# Fitting a nanobody to a mixed helix and strand surface

A surface that mixes hydrophobic and polar groups poses a chemical problem: a binder must displace water from the former while leaving the latter solvated or supplying them with new partners. The site studied here, on a nuclear transport factor 2 family protein from Gilvimarinus, presented aliphatic, aromatic, polar and charged side chains across helices and strands.

Target sequence: MKHWCTAVVLWLVSALAMAQHSIQVQDQVAAYNLHDADKYASYFHDDIEVYNYPDTPVTSGKGALIATTSRTFAQHEPTSEILKVIELNDKVITLERASYKVKGTRQQMDVVKIYQFQGGLIRRMTFMN

Starting nanobody (VHH) sequence: QVQLVESGGGLVQTGDSLRLSCAASGRTSDVVMFGWFRQAPGKERELVAAISRDGSGTYYADFAKGRFTISRDNAKNMLYLRMSSLKPEDTAVYYCAAIETDFGITNPDLYNYWGQGTQVTVSS

Predicted starting complex, target first:
Amino acid sequence: MKHWCTAVVLWLVSALAMAQHSIQVQDQVAAYNLHDADKYASYFHDDIEVYNYPDTPVTSGKGALIATTSRTFAQHEPTSEILKVIELNDKVITLERASYKVKGTRQQMDVVKIYQFQGGLIRRMTFMN
Amino acid sequence: QVQLVESGGGLVQTGDSLRLSCAASGRTSDVVMFGWFRQAPGKERELVAAISRDGSGTYYADFAKGRFTISRDNAKNMLYLRMSSLKPEDTAVYYCAAIETDFGITNPDLYNYWGQGTQVTVSS
Repeated sequence: MKHWCTAVVLWLVSALAMAQHSIQVQDQVAAYNLHDADKYASYFHDDIEVYNYPDTPVTSGKGALIATTSRTFAQHEPTSEILKVIELNDKVITLERASYKVKGTRQQMDVVKIYQFQGGLIRRMTFMN
Repeated sequence: QVQLVESGGGLVQTGDSLRLSCAASGRTSDVVMFGWFRQAPGKERELVAAISRDGSGTYYADFAKGRFTISRDNAKNMLYLRMSSLKPEDTAVYYCAAIETDFGITNPDLYNYWGQGTQVTVSS
């Protein structure tokens, strides 16, 4: 009885943790859409690494992330819509539709993002399109 | 403000190699990627290759893989494109460019700074 109750509680806690990562990704997209660079960055690890798929580094560190994201908000007024979400272990994979302003008109791009979590924060983010 | 100046273009024969150079000056600390684009007559600009500001990451268009190498000398603020096994279809104006945002590195419309271009002509 005690070991069964303990096993069930651990399983439920693990399931809640996996759902938590998907919620954190949704919340970070919401912050992105508000163009709140500091709130957006709060979902990321201090040592965040951003890549173009498969492994081309683009941005390293939270300070650089904030600076680059702030420029993106100012220059392109972007939004992102999550179309699909897959969660597996420490990873969340999304299909997102980005909209952004270029030369006075809006363009769209569909992108796959791979978010890898460490200690409850996004440690690595990879863009694939 | 970033200034970019290309050099090293010219007339070459099919099969030749050529190295393009780009001198960057000004405030490059906000640059995410430097890139080489090309534009052939009657065509749109297309990305050839890109490199991160610190030189740690590279990206190549499919037509460039195995023939072209992008590199950077951070101390000198120099960007290079070594082109080998050149073909007549590589004939274009080649541009050095820089982008300050972290997405759309293949989209020339998102690049903030451009050089004036250097002509490369590959004769058959």

All structures were predicted, and each outcome came from comparing computed interfaces, not from measurement. Numbering runs sequentially along each chain rather than following an antibody scheme. Every mutant was built on, and compared with, the best nanobody so far, termed the baseline.

## 1. S52V and D102W

When S52V and D102W were made, predicted recognition of the target deteriorated. In CDR3, D102 had rested against target T68, whereas tryptophan also reached V50, V58, L65, M125 and F127. CDR2 position 52 remained peripheral, and binder E100 lost its packing and backbone hydrogen bond with target R71. The bulky ring may have gained surface at the cost of displacing the loop. The baseline was retained.

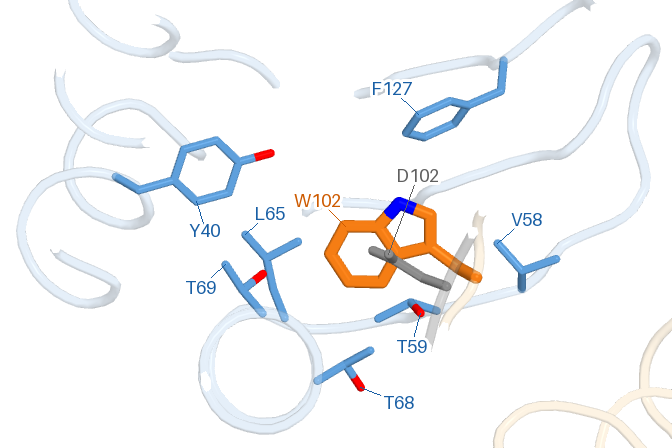
D102W, with the old side chain in gray, the new in orange, and target residues including V58, L65, T68 and F127 in blue. Throughout, dashed lines are the polar contacts of just the one model drawn; the discussion ignores those that don't recur across predictions.

## 2. S56I and E100Q

With S56I and E100Q, modelled binding was essentially unaffected. Either residue at CDR2 position 56 only grazed target P57. Binder Q100 still lay against target R71 but exchanged the backbone hydrogen bond there for a hydrogen bond to Q75, plausibly an even trade. Neither mutation was kept.

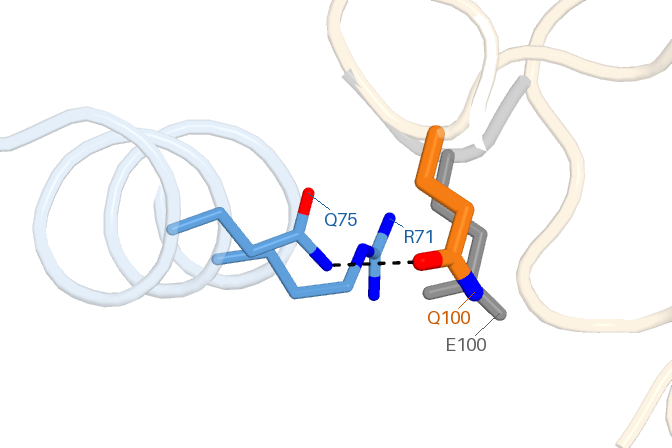
E100Q beside target R71 and Q75.

## 3. T101S, D102H and I105Y

Introducing T101S, D102H and I105Y gave a large decline in predicted binding. The original CDR3 residues had contacted target T72, T68 and N52, respectively. The mutant could not be placed reliably on the target, so its contacts offered no explanation, and it was discarded.

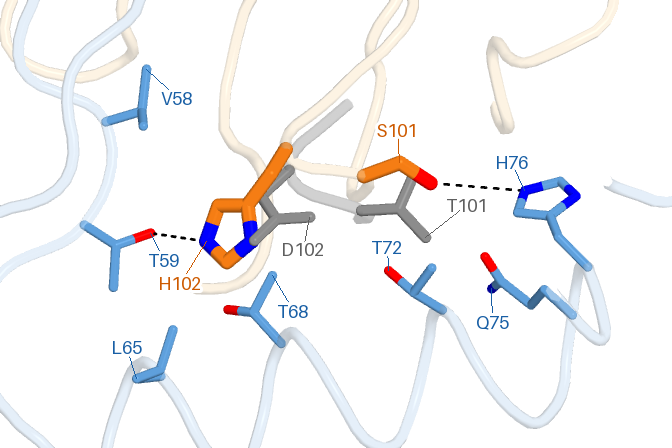
D102H and T101S with target residues including T68, T72 and H76.

## 4. G104I, D109E and L110F

Once G104I, D109E and L110F were made, computed recognition improved. Binder G104 had lacked a stable contact, whereas isoleucine met target M109, F127 and N129. Binder F110 kept leucine's contacts with target H76 and Y100 and added V102 and M109. Binder E109 stayed against target V102 and gained a hydrogen bond to Q107, while D102 of the binder formed hydrogen bonds to target T72. Fuller coverage of the hydrophobic strand residues probably contributed. This mutant became the baseline.

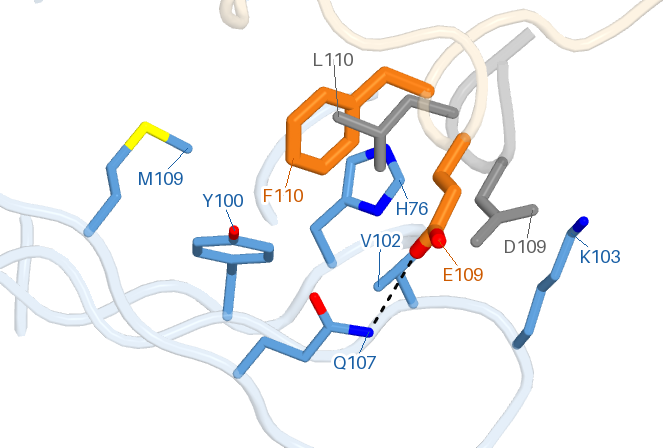
L110F and D109E with target H76, Y100, V102, K103, Q107 and M109.

## 5. V32M and T101D

In the case of V32M and T101D, predicted binding suffered. CDR1 position 32 touched target V58 as before. Binder D101 formed a salt bridge with target R71, as did E100, but gave up threonine's contact with H76, and binder D102 lost its hold on target T68 and T72. The added charge pairing apparently did not repay these losses along the helix. The baseline stood.

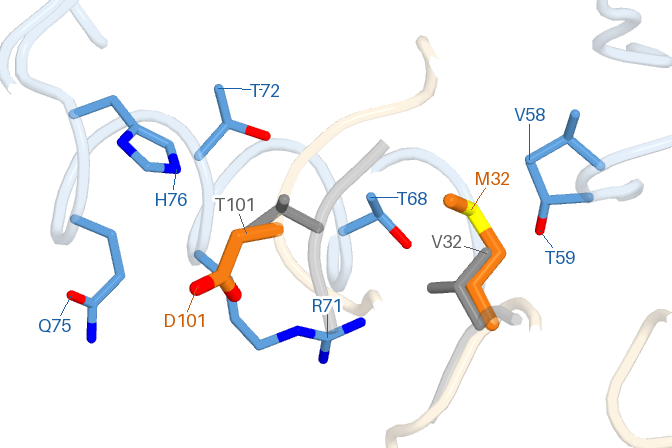
T101D and V32M with target residues including V58, R71, T72 and H76.

## 6. D30N and E109D

Introducing D30N and E109D produced no appreciable shift in computed binding. In CDR1, N30 preserved the packing and backbone hydrogen bond with target R71 but lost the salt bridge. Binder D109 replaced a hydrogen bond to target Q107 with a salt bridge to K103. These changes may have been minor or may have cancelled, and neither was adopted.

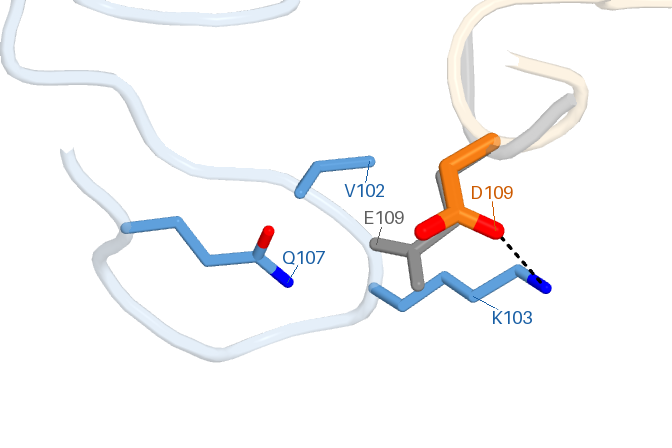
E109D near target V102, K103 and Q107.

## 7. I104G and F110L

When I104G and F110L were made, modelled recognition weakened. These reversions removed the stable contacts of binder position 104 and withdrew position 110 from target V102 and M109. The hydrogen bonds from binder D102 to target T72 also disappeared. Because binder E109 remained, the comparison supported I104 and F110 as a pair, without separating them. Both stayed in the baseline.

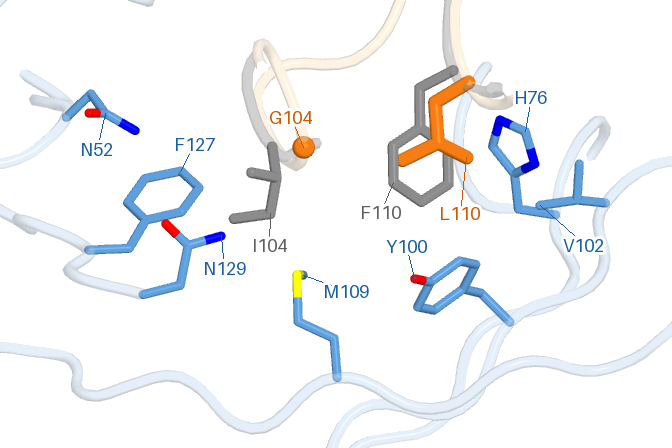
F110L and I104G with target residues including Y100, V102, M109 and F127.

## 8. N107F and P108A

With N107F and P108A, predicted binding improved greatly. Binder N107 had only brushed target Y100, whereas phenylalanine settled against M109, whose flexible thioether side chain suits an aromatic partner. Binder V32 and M33 also gained contacts with target T68 and V58, respectively. Position 108 made no lasting contact in either form, although removing proline may have let CDR3 adjust. Both mutations were carried forward, their separate contributions unresolved.

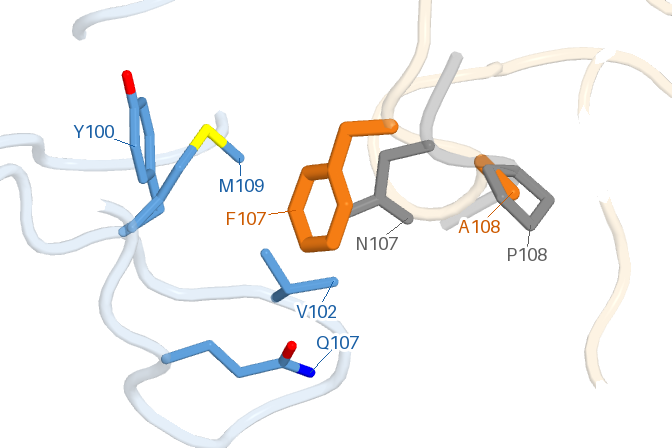
N107F and P108A with target Y100, V102, Q107 and M109.

## 9. I104L, F107N and E109D

Introducing I104L, F107N and E109D brought a decline in expected binding. Binder L104 touched target Y100 and M109 instead of M109 and F127, and N107 lost the ring's contact with target M109. Binder D109 kept the salt bridge to target K103 now present in the baseline, but traded V102 packing for a hydrogen bond to Q107. Reduced hydrophobic coverage was a likely cause, and the mutant was set aside.

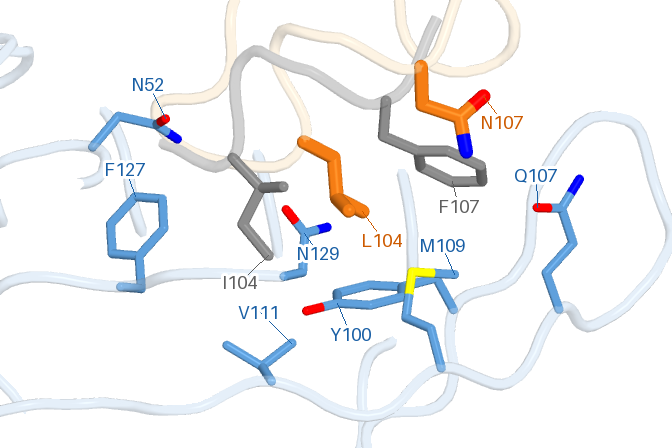
I104L and F107N with target residues including Y100, Q107, M109 and F127.

## 10. M33Y and I105D

After M33Y and I105D were made, computed recognition deteriorated. Binder position 33 exchanged packing against target V58 for a hydrogen bond to the P57 backbone. Binder D105 remained against target N52 and added a hydrogen bond to it, but binder T58 and T101 lost backbone hydrogen bonds to target T56 and T72. Desolvating a carboxylate in place of isoleucine may have been costly, though neither mutation was tested alone. The baseline was unchanged.

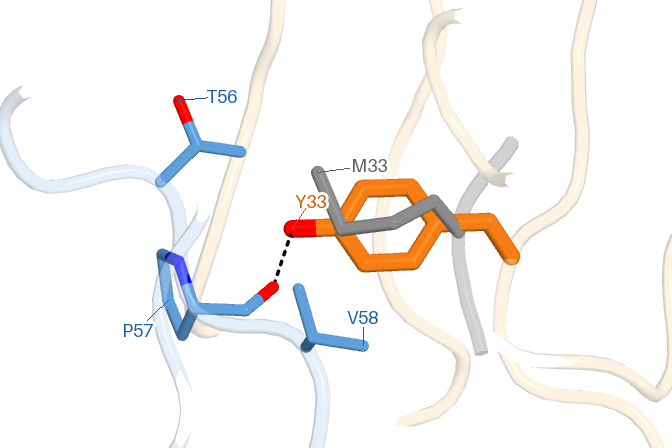
M33Y beside target T56, P57 and V58.

## 11. T101S and I104W

In the case of T101S and I104W, modelled binding suffered severely. Binder T101 had lain against target R71 and Q75 and formed hydrogen bonds with T72 and H76, whereas serine scarcely reached the helix. Binder W104 retained target M109 but lost F127. Removing threonine's methyl group, inserting an oversized ring, or both may have unseated CDR3. Neither mutation was retained.

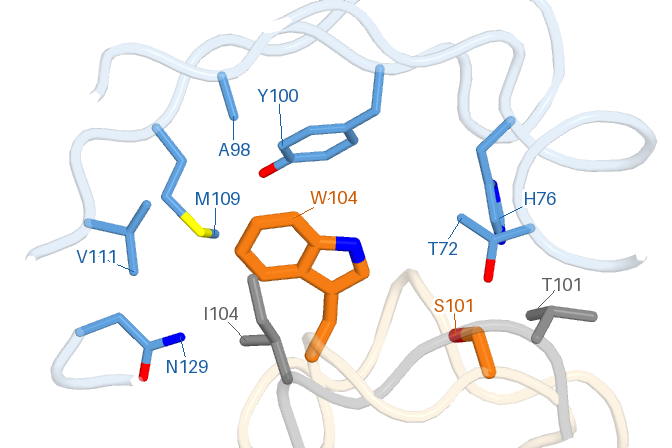
I104W and T101S with target residues including T72, H76, Y100 and M109.

## 12. V32I and Y59W

Introducing V32I and Y59W left predicted binding about where it was. Binder I32 met target V58 and T68 just as valine had. In CDR2, W59 made fuller contact with target T56 than tyrosine, while binder F103 lost target V58. The extra bulk seemed to offer no net benefit, and the baseline was kept.

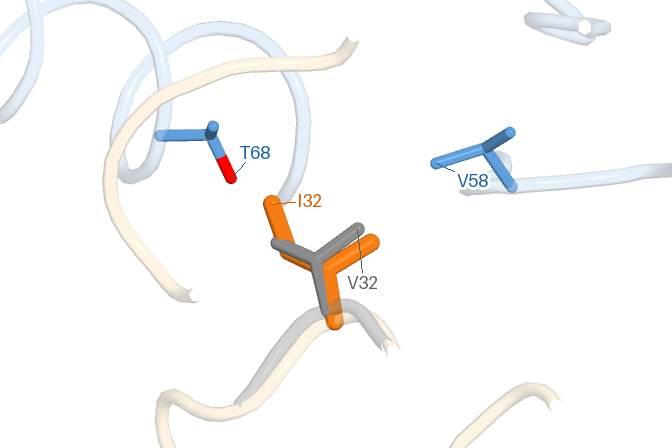
V32I with target V58 and T68.

## 13. D30N and D102Q

When D30N and D102Q were made, computed recognition continued essentially unaltered. Binder N30 replaced the salt bridge to target R71 with a hydrogen bond. Binder Q102 leaned on target Y100, which aspartate had only skimmed. Together with mutant 6, this suggested that the charge at position 30 was dispensable. The mutations were not carried forward.

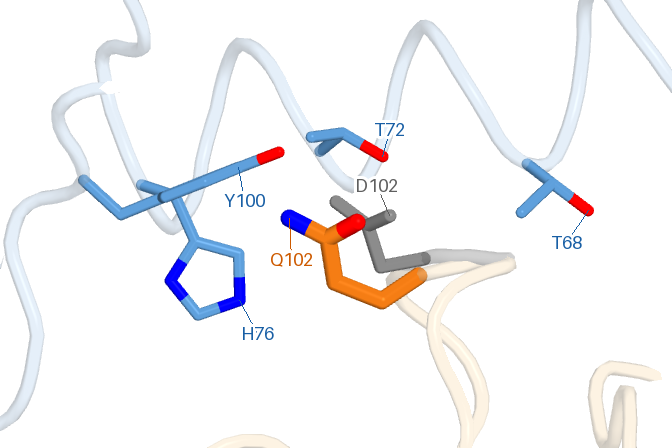
D102Q among target T68, T72, H76 and Y100.

## 14. M33F and G57S

With M33F and G57S, predicted binding fell sharply. Binder F33 preserved the contact with target V58, and S57, unlike the marginal glycine, pressed against target P57 and hydrogen-bonded to its backbone. Binder T58 and T101 lost their backbone hydrogen bonds to target T56 and T72. Replacing glycine may have constrained CDR2, but the contacts did not explain the size of the decline. The mutant was discarded.

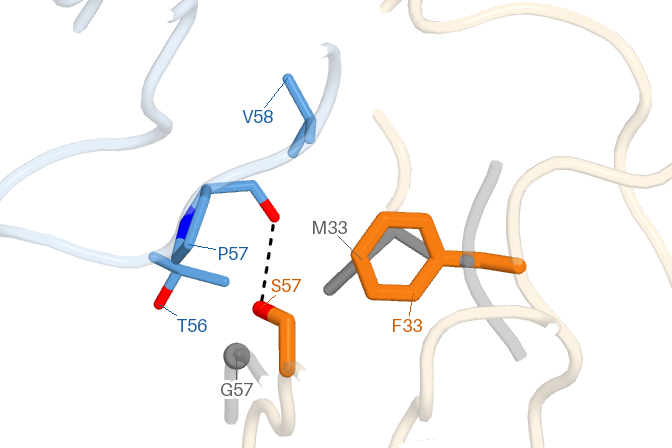
M33F and G57S with target T56, P57 and V58.

## 15. M33Y and D102E

Introducing M33Y and D102E yielded an improvement in modelled binding. Binder Y33 again traded target V58 for a hydrogen bond to the P57 backbone, and the longer E102 rested on target T72, which aspartate had hardly reached. Binder I105 exchanged packing against target N52 for a backbone hydrogen bond, and binder F107 gained target Y100. The bond between binder T58 and target T56 was lost, so it was apparently not essential. Since M33Y also appeared in mutant 10, the opposite outcomes pointed to its accompanying mutations, leaving tyrosine's own effect uncertain. Both mutations were kept.

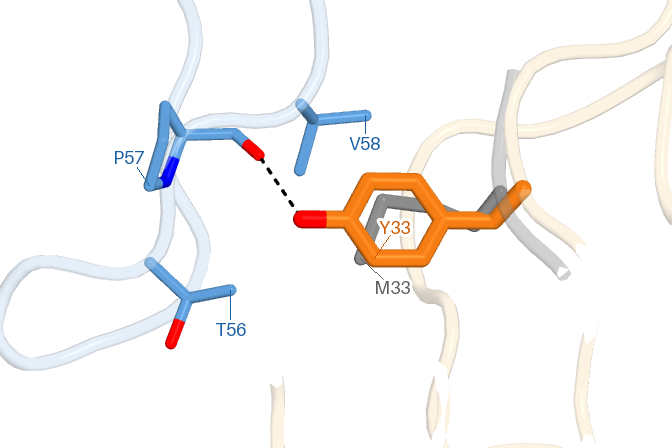
M33Y alongside target T56, P57 and V58.

## The resulting design and the preferences of the site

Mutant 15 was the best design overall, with a confidently modelled interface and predicted binding far better than at the start. It carried M33Y, D102E, G104I, N107F, P108A, D109E and L110F.

Final sequence: QVQLVESGGGLVQTGDSLRLSCAASGRTSDVVYFGWFRQAPGKERELVAAISRDGSGTYYADFAKGRFTISRDNAKNMLYLRMSSLKPEDTAVYYCAAIETEFIITFAEFYNYWGQGTQVTVSS

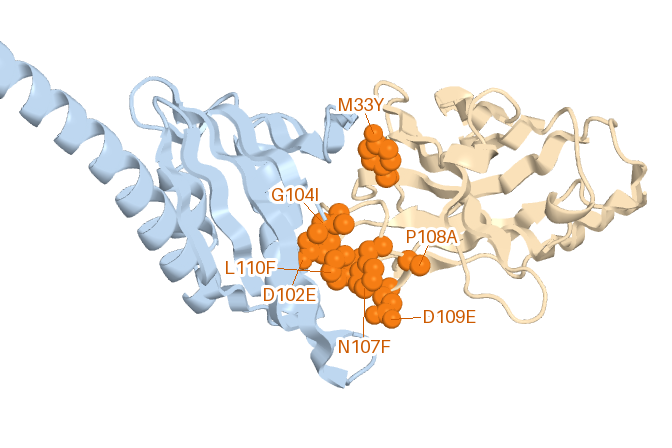
The final complex, with the target in pale blue, the binder in pale orange and side chains that differ from the start as orange spheres.

The predictions favored a hydrophobic CDR3 spread across the target's strands. Binder F103, never varied, contacted target V50, V58, T59, L65, T68 and F127. Around it, the preferred combination placed isoleucine at 104 against target F127, isoleucine at 105 against V58, and phenylalanines at 107 and 110 over Y100 and M109, with alanine at 108.

Along the helix, the predictions favored polar residues: threonine at binder position 101 bonding to target T72 and H76, glutamate at 102 (in combination with Y33), and contacts with target R71 from positions 30 and 100. Conservative changes at binder positions 30, 32, 100 and 109 appeared tolerable. The choices to avoid, each seen only alongside other mutations, were tryptophan at 102 or 104, serine or aspartate at 101, aspartate or tyrosine at 105, and serine at 57. An added salt bridge or hydrogen bond was not in itself enough to improve predicted binding.